# Mutating a minibinder against a 4Fe-4S Mo/W bis-MGD-type domain-containing protein

The target is a 4Fe-4S Mo/W bis-MGD-type domain-containing protein.

Target sequence: MTVYKFTCIICPLSCDIEVKVENGEIKEIKGYTCPRGKEWAIEEIKNPKRVVMSVIKVKNGNMPTVSVKTTKPIPKTKIPELMKLLAEIEVEAPIKVGQIILENPLGLDTKIVATREVERA

Starting binder: SQEEQEELDEEIMHEFNDAVNEILMQGLGKKERKKKLKKVYKKFKKRMSPDMREMGKFFIENID

Co-folded model of the target and the binder:
Amino acid sequence: MTVYKFTCIICPLSCDIEVKVENGEIKEIKGYTCPRGKEWAIEEIKNPKRVVMSVIKVKNGNMPTVSVKTTKPIPKTKIPELMKLLAEIEVEAPIKVGQIILENPLGLDTKIVATREVERA
Amino acid sequence: SQEEQEELDEEIMHEFNDAVNEILMQGLGKKERKKKLKKVYKKFKKRMSPDMREMGKFFIENID
Repeated sequence: MTVYKFTCIICPLSCDIEVKVENGEIKEIKGYTCPRGKEWAIEEIKNPKRVVMSVIKVKNGNMPTVSVKTTKPIPKTKIPELMKLLAEIEVEAPIKVGQIILENPLGLDTKIVATREVERA
Repeated sequence: SQEEQEELDEEIMHEFNDAVNEILMQGLGKKERKKKLKKVYKKFKKRMSPDMREMGKFFIENID
């Protein structure tokens, strides 16, 4: 059994919603005060999202690769496609921490940013 | 918390990135390079989340 805790963003009450999930099934939802908050929490469970981290190739850098991450969580089902895309790209040094590498990869509502610095070789 | 887990994952990724770079900078032939990268991956695999493990496998398989 897994317990998920959310702070609802739908209304000003900012309800602390708790969702209990067992074997992939929602068993209990409590803490909401309106149906929109309940529906929002269900959607978060049904469409799990993750911040994704990876390593990409760097051209002309003092290091040949750099670590990157998504700025927003993306649907878990899209992670394999994103990993394939990132494995195929190469970026030019220099790279700064927080530098945007890709915007809206695969049409997703996120960006790929560098988490480390790479200087030009 | 989710934020704490992300910070830990980022630290693990930085260590993995450093290890990968060290190997790539050795100027090895493709076969030996891939062998060493697989050893590095095995070292880090136990500390990685399932998503990070998938990234590591895919990266090593597609580096060449």

Every structure and effect described here comes from computer prediction, not from measurement.

## Helices 1 and 3 across the target surface

Trial 1. What does D18W + M55Y + F58I do to the starting binder, the first baseline?

Prediction: The modelled interaction gets much weaker. Binder Trp18 trades aspartate's salt bridge to target Arg116 for contact with Met63. In helix 3, Tyr55 reaches target Val52 and Ile79 but leaves Ser54, while Ile58 loses the phenylalanine's contacts with target Lys84 and Ala87. No single mutation can be blamed.

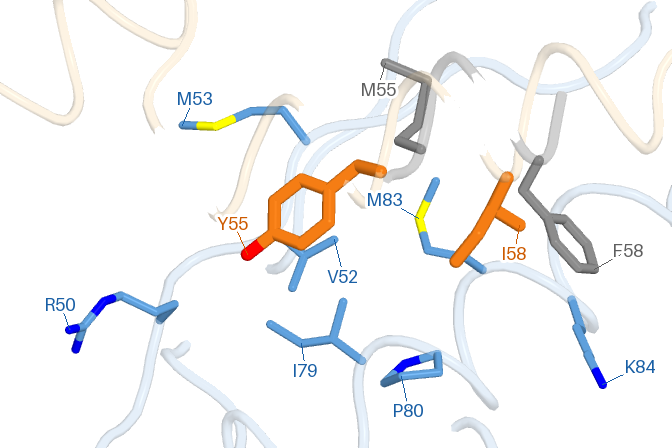
M55Y + F58I near target Val52, Ile79 and Met83, with old side chains gray, new ones orange and target residues blue. Here and below, any dashes link polar atoms that lie close in one sampled model; the discussion ignores those that don't recur across predictions.

Trial 2. How does E10A + N17V fare?

Prediction: It ranks about level with the baseline and is not kept. Ala10 gives up the salt bridge to target Lys69. Val17 replaces hydrogen bonds to target Thr65 and Ser67 with nonpolar contact at Val55, which may offset the polar losses.

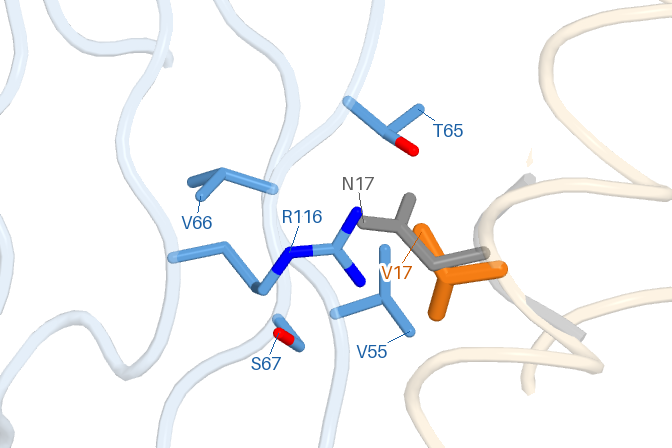
N17V beside target Val55, Thr65 and Ser67.

Trial 3. What about E10W + N17M at the same positions?

Prediction: This pair ranks far lower. Trp10 lies against target Lys69 without a salt bridge, and Met17 spreads over target Met53, Ser54, Val55 and Ser67. The binder shifts and its His14 loses a hydrogen bond to Ser67, suggesting that the added bulk fits poorly.

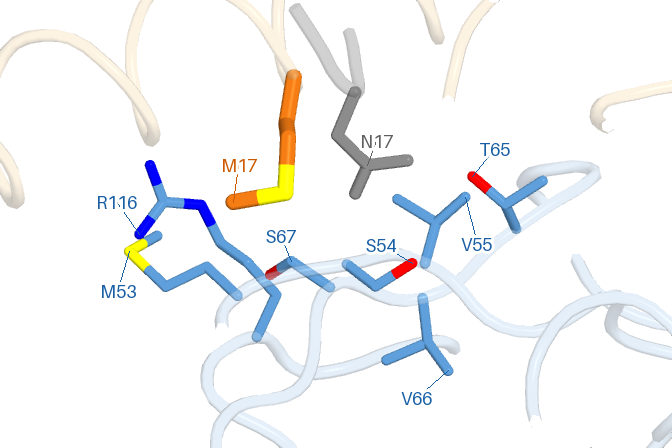
N17M with target Met53, Ser54, Val55 and Ser67.

Trial 4. What follows from H14Y + N17S + M55R?

Prediction: Predicted affinity is much lower. Tyr14 and Ser17 lose their predecessors' hydrogen bonds, including those to target Thr65, Ser67 and Thr115. Arg55 brings a charge among the target's nonpolar Val52, Ile79 and Met83, a plausible further cost.

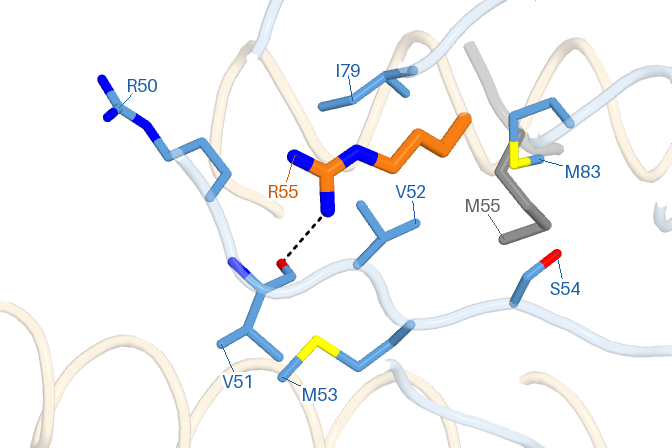
M55R near target Val52, Ile79 and Met83.

Trial 5. How does D18F + M55F compare with the baseline?

Prediction: It underperforms in silico. Phe18 forfeits the salt bridge to target Arg116 and finds no lasting partner. Phe55 keeps target Met83 but loses Ser54, so neither ring appears to replace what it removes.

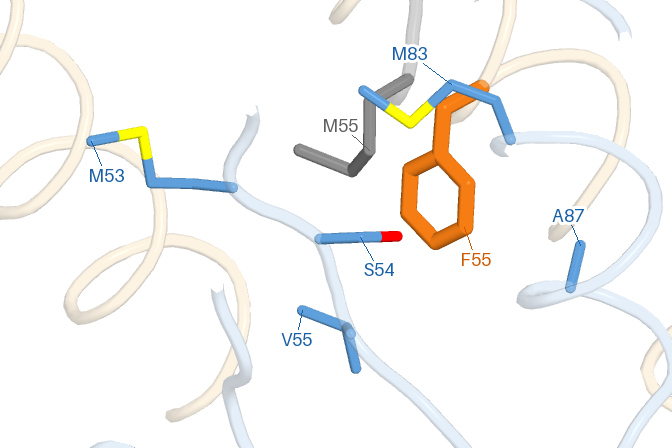
M55F near target Ser54 and Met83.

## Helix 1 along the target strands

Trial 6. What is the effect of H14N + R33K?

Prediction: The ranking hardly moves, and the baseline stays. Like histidine, Asn14 hydrogen-bonds to target Ser67 and Thr115, which may explain the tolerance. Binder position 33, in helix 2, has no stable target contact with either side chain.

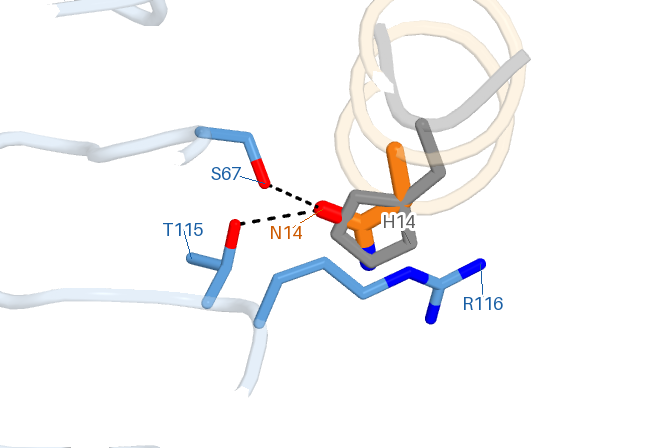
H14N beside target Ser67, Thr115 and Arg116.

Trial 7. Where does N21Y + M55V rank?

Prediction: It ranks far lower. The binder cannot be placed reliably, so its new contacts are unknown. Asn21 hydrogen-bonds to both the side chain and backbone of target Thr65, an arrangement tyrosine is unlikely to copy, but shortening binder Met55 may also matter.

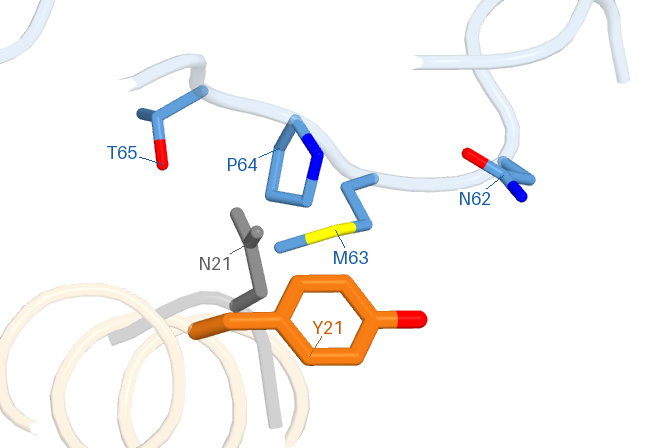
N21Y with target Met63, Pro64 and Thr65.

Trial 8. What happens with E10K + F16Y?

Prediction: Predicted affinity is about the same, and neither mutation is kept. Lys10 still rests on target Met53 and Thr115, while binder Glu6 takes over the salt bridge to target Lys69, perhaps cushioning the charge reversal. Tyr16 loses contact with target Val55.

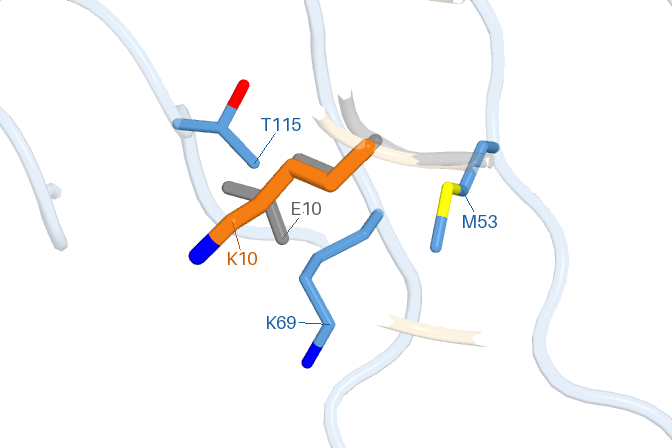
E10K near target Met53, Lys69 and Thr115.

Trial 9. And with F16Y + N17T?

Prediction: The modelled interaction is essentially unchanged, so the baseline stands. Tyr16 again leaves target Val55. Thr17 touches that valine instead of making asparagine's hydrogen bonds, and binder Asp51 gains a salt bridge to target Lys76. Gains and losses may balance.

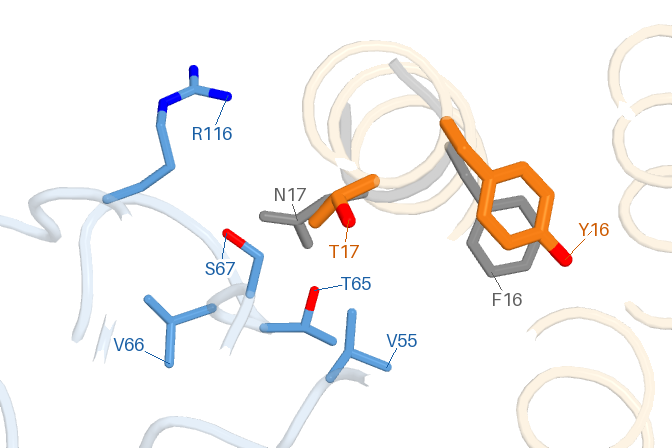
N17T + F16Y beside target Val55, Thr65 and Ser67.

Trial 10. What does D9G + M13S do?

Prediction: The pair is expected to hurt. Binder Asp9 and Met13 both cover target Met53, whereas Gly9 and Ser13 only graze it. Lost packing is a likely cause, and glycine may also loosen the helix.

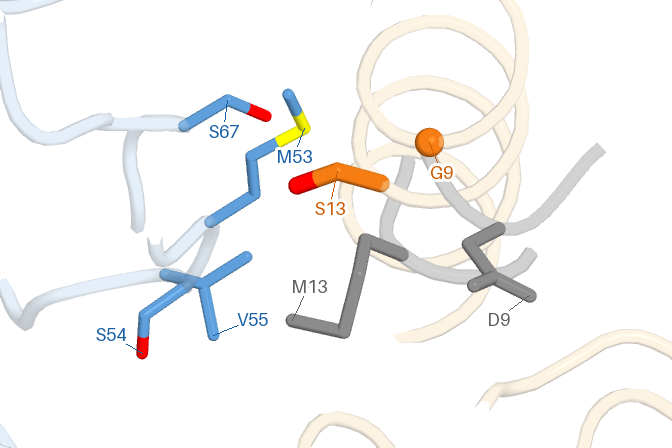
M13S + D9G near target Met53 and Ser54.

Trial 11. How does D9Q + N17V fare?

Prediction: It outperforms the baseline in silico and replaces it. Val17 again exchanges hydrogen bonds for contact with target Val55, while Gln9 only brushes target Met53. N17V brings no net gain alongside E10A in trial 2, so the accompanying mutation seems to matter, though the contacts do not clearly explain the improvement.

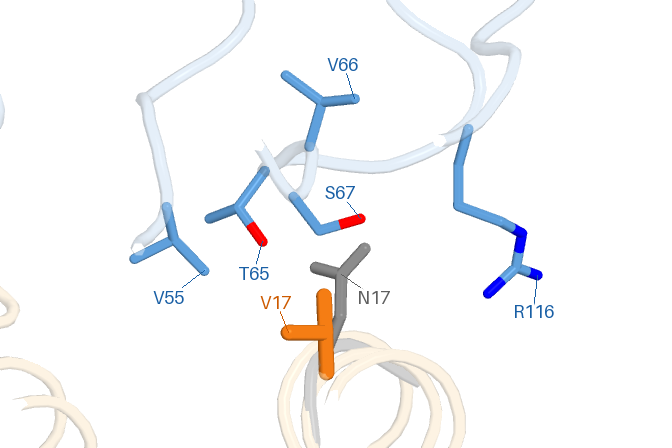
N17V with target Val55, Val66 and Ser67.

## Helix 3 and the neighboring face of helix 1

Trial 12. With Gln9 and Val17 in the binder, what does M55L + G56S + F58Y do?

Prediction: The modelled interaction gets stronger, and all three mutations carry forward. Leu55 keeps target Ser54 and Met83, leaves Met53 and adds Val52 and Ile79, suggesting that its branched shape suits this nonpolar patch. Tyr58 preserves the ring's contacts with target Met83, Lys84 and Ala87, and Ser56 has no lasting target partner. Their separate contributions are unknown.

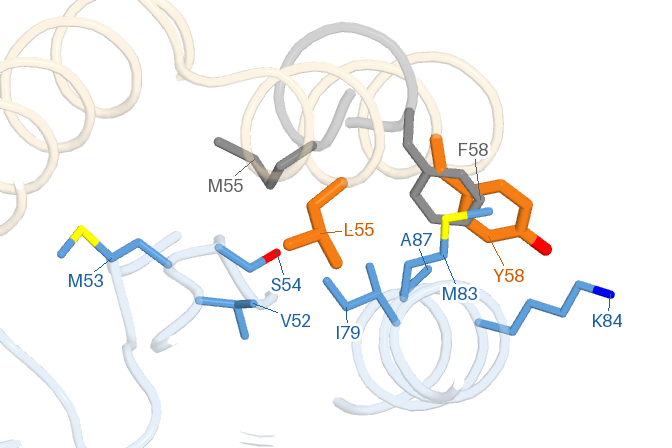
M55L + F58Y near target Val52, Ile79, Met83 and Ala87.

Trial 13. What follows from A19G + M52N?

Prediction: Predicted affinity is higher, making this the new baseline. Asn52 stays against target Met53 and adds a hydrogen bond to its backbone, while binder Phe16 regains target Val55. The new bond is a plausible reason, although Gly19, which makes no persistent target contact, could act indirectly.

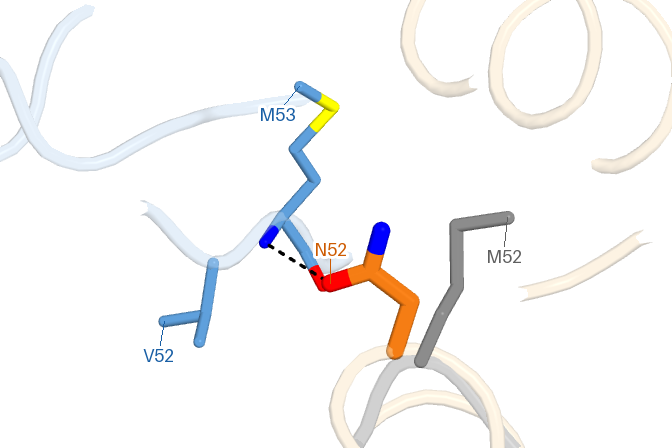
M52N beside target Val52 and Met53.

Trial 14. Where does E6H + E10L + D51Y rank?

Prediction: It ranks lower than the baseline. Leu10 and Tyr51 retain packing but lose the salt bridges to target Lys69 and Lys76, and His6 only skims target Val51. Removing these acids together may leave the lysines uncompensated, since binder Glu6 can no longer step in as it does in trial 8.

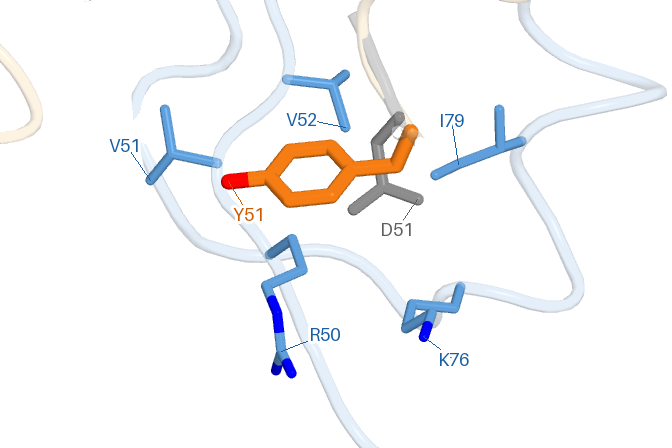
D51Y near target Arg50, Lys76 and Ile79.

Trial 15. What is the effect of V17T + E54R?

Prediction: Little difference is expected, and the pair is set aside. Thr17 keeps target Val66 but loses Val55 and Ser67, while Arg54 meets target Met83 more lightly than glutamate does. Threonine's resemblance to valine in shape may make it acceptable.

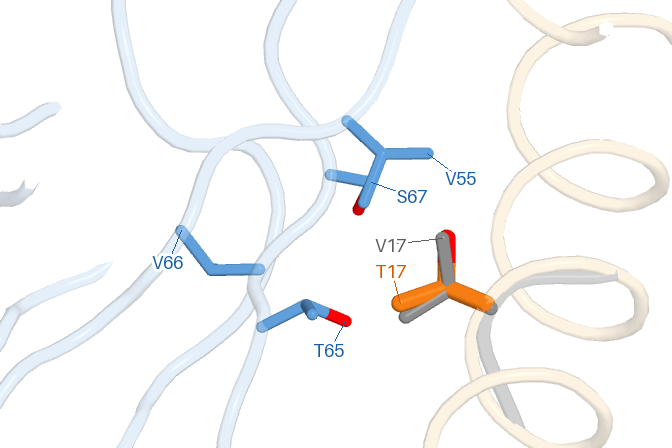
V17T with target Val55, Val66 and Ser67.

Trial 16. What happens with E10D + V17Y + L55K?

Prediction: The design underperforms badly in silico, with no dependable placement from which to read contacts. Tyr17 may crowd the target strands, Lys55 would bring charge to leucine's nonpolar site, and the shorter Asp10 may fail to reach target Lys69.

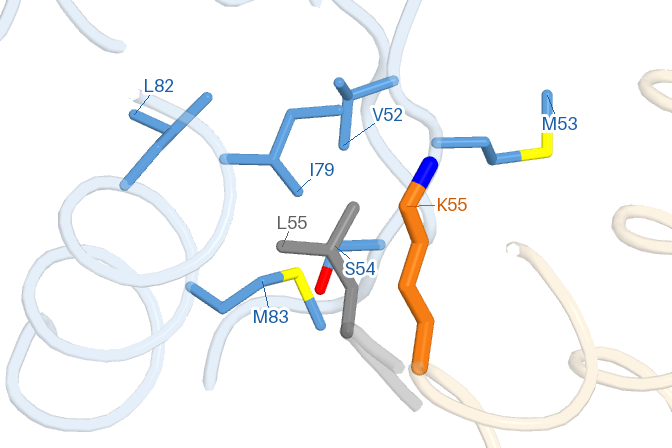
L55K near target Val52, Ile79 and Met83.

Trial 17. How does E54Y + L55Y compare with the baseline?

Prediction: The modelled interaction gets weaker. Tyr54 contacts target Ile79 instead of Met83, and Tyr55 exchanges target Ser54 for Met53. Binder Glu6, Gln9 and Met13 all lose contacts, so the rings may disturb the seating of helix 1.

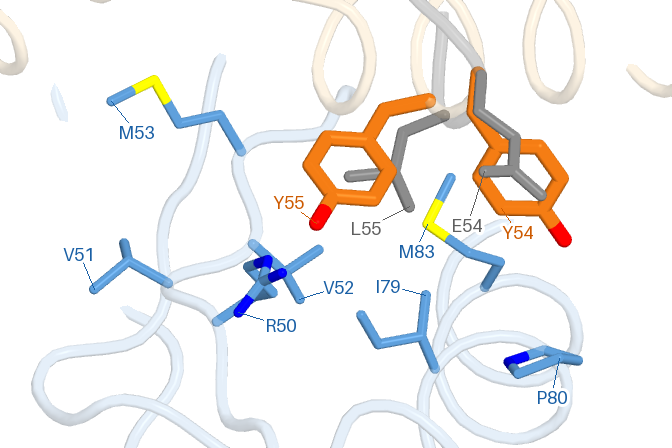
L55Y + E54Y near target Val52, Met53, Ile79 and Met83, with the old binder laid onto the new pose.

## The whole interface

The best design comes from trial 13 and carries D9Q + N17V + A19G + M52N + M55L + G56S + F58Y. It ranks far higher than the starting binder, and its interface is predicted with confidence.

Final binder: SQEEQEELQEEIMHEFVDGVNEILMQGLGKKERKKKLKKVYKKFKKRMSPDNRELSKYFIENID

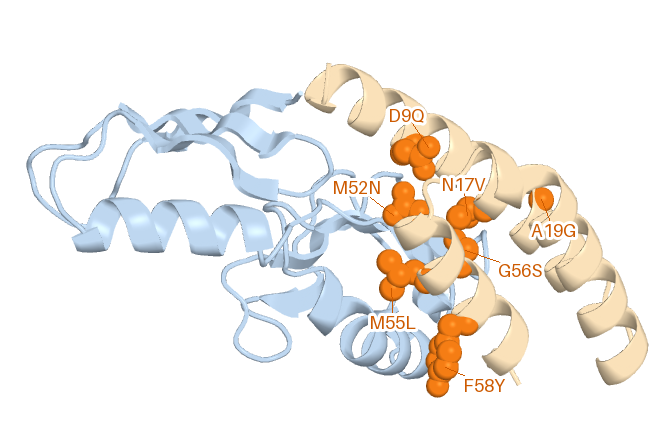
The final complex, with the target pale blue, the binder pale orange and side chains that differ from the start as orange spheres.

On binder helix 1, the predictions favor Met13 against target Met53 and a compact residue at position 17: valine, with threonine tolerated. They also favor keeping polar partners, namely histidine or asparagine at 14 for target Thr115, Asp18 for target Arg116 and Asn21 for target Thr65.

On helix 3, they favor Leu55 among target Val52, Ile79 and Met83, an aromatic ring at 58 over target Lys84 and Ala87, and Asn52 at the backbone of target Met53.

Because every trial combines mutations, the cautions are inferences. The predictions disfavor bulky residues at binder positions 17, 18 and 21, charged or aromatic residues at 55, shrinking 9 and 13 together, and removing the acids at 6, 10 and 51 all at once.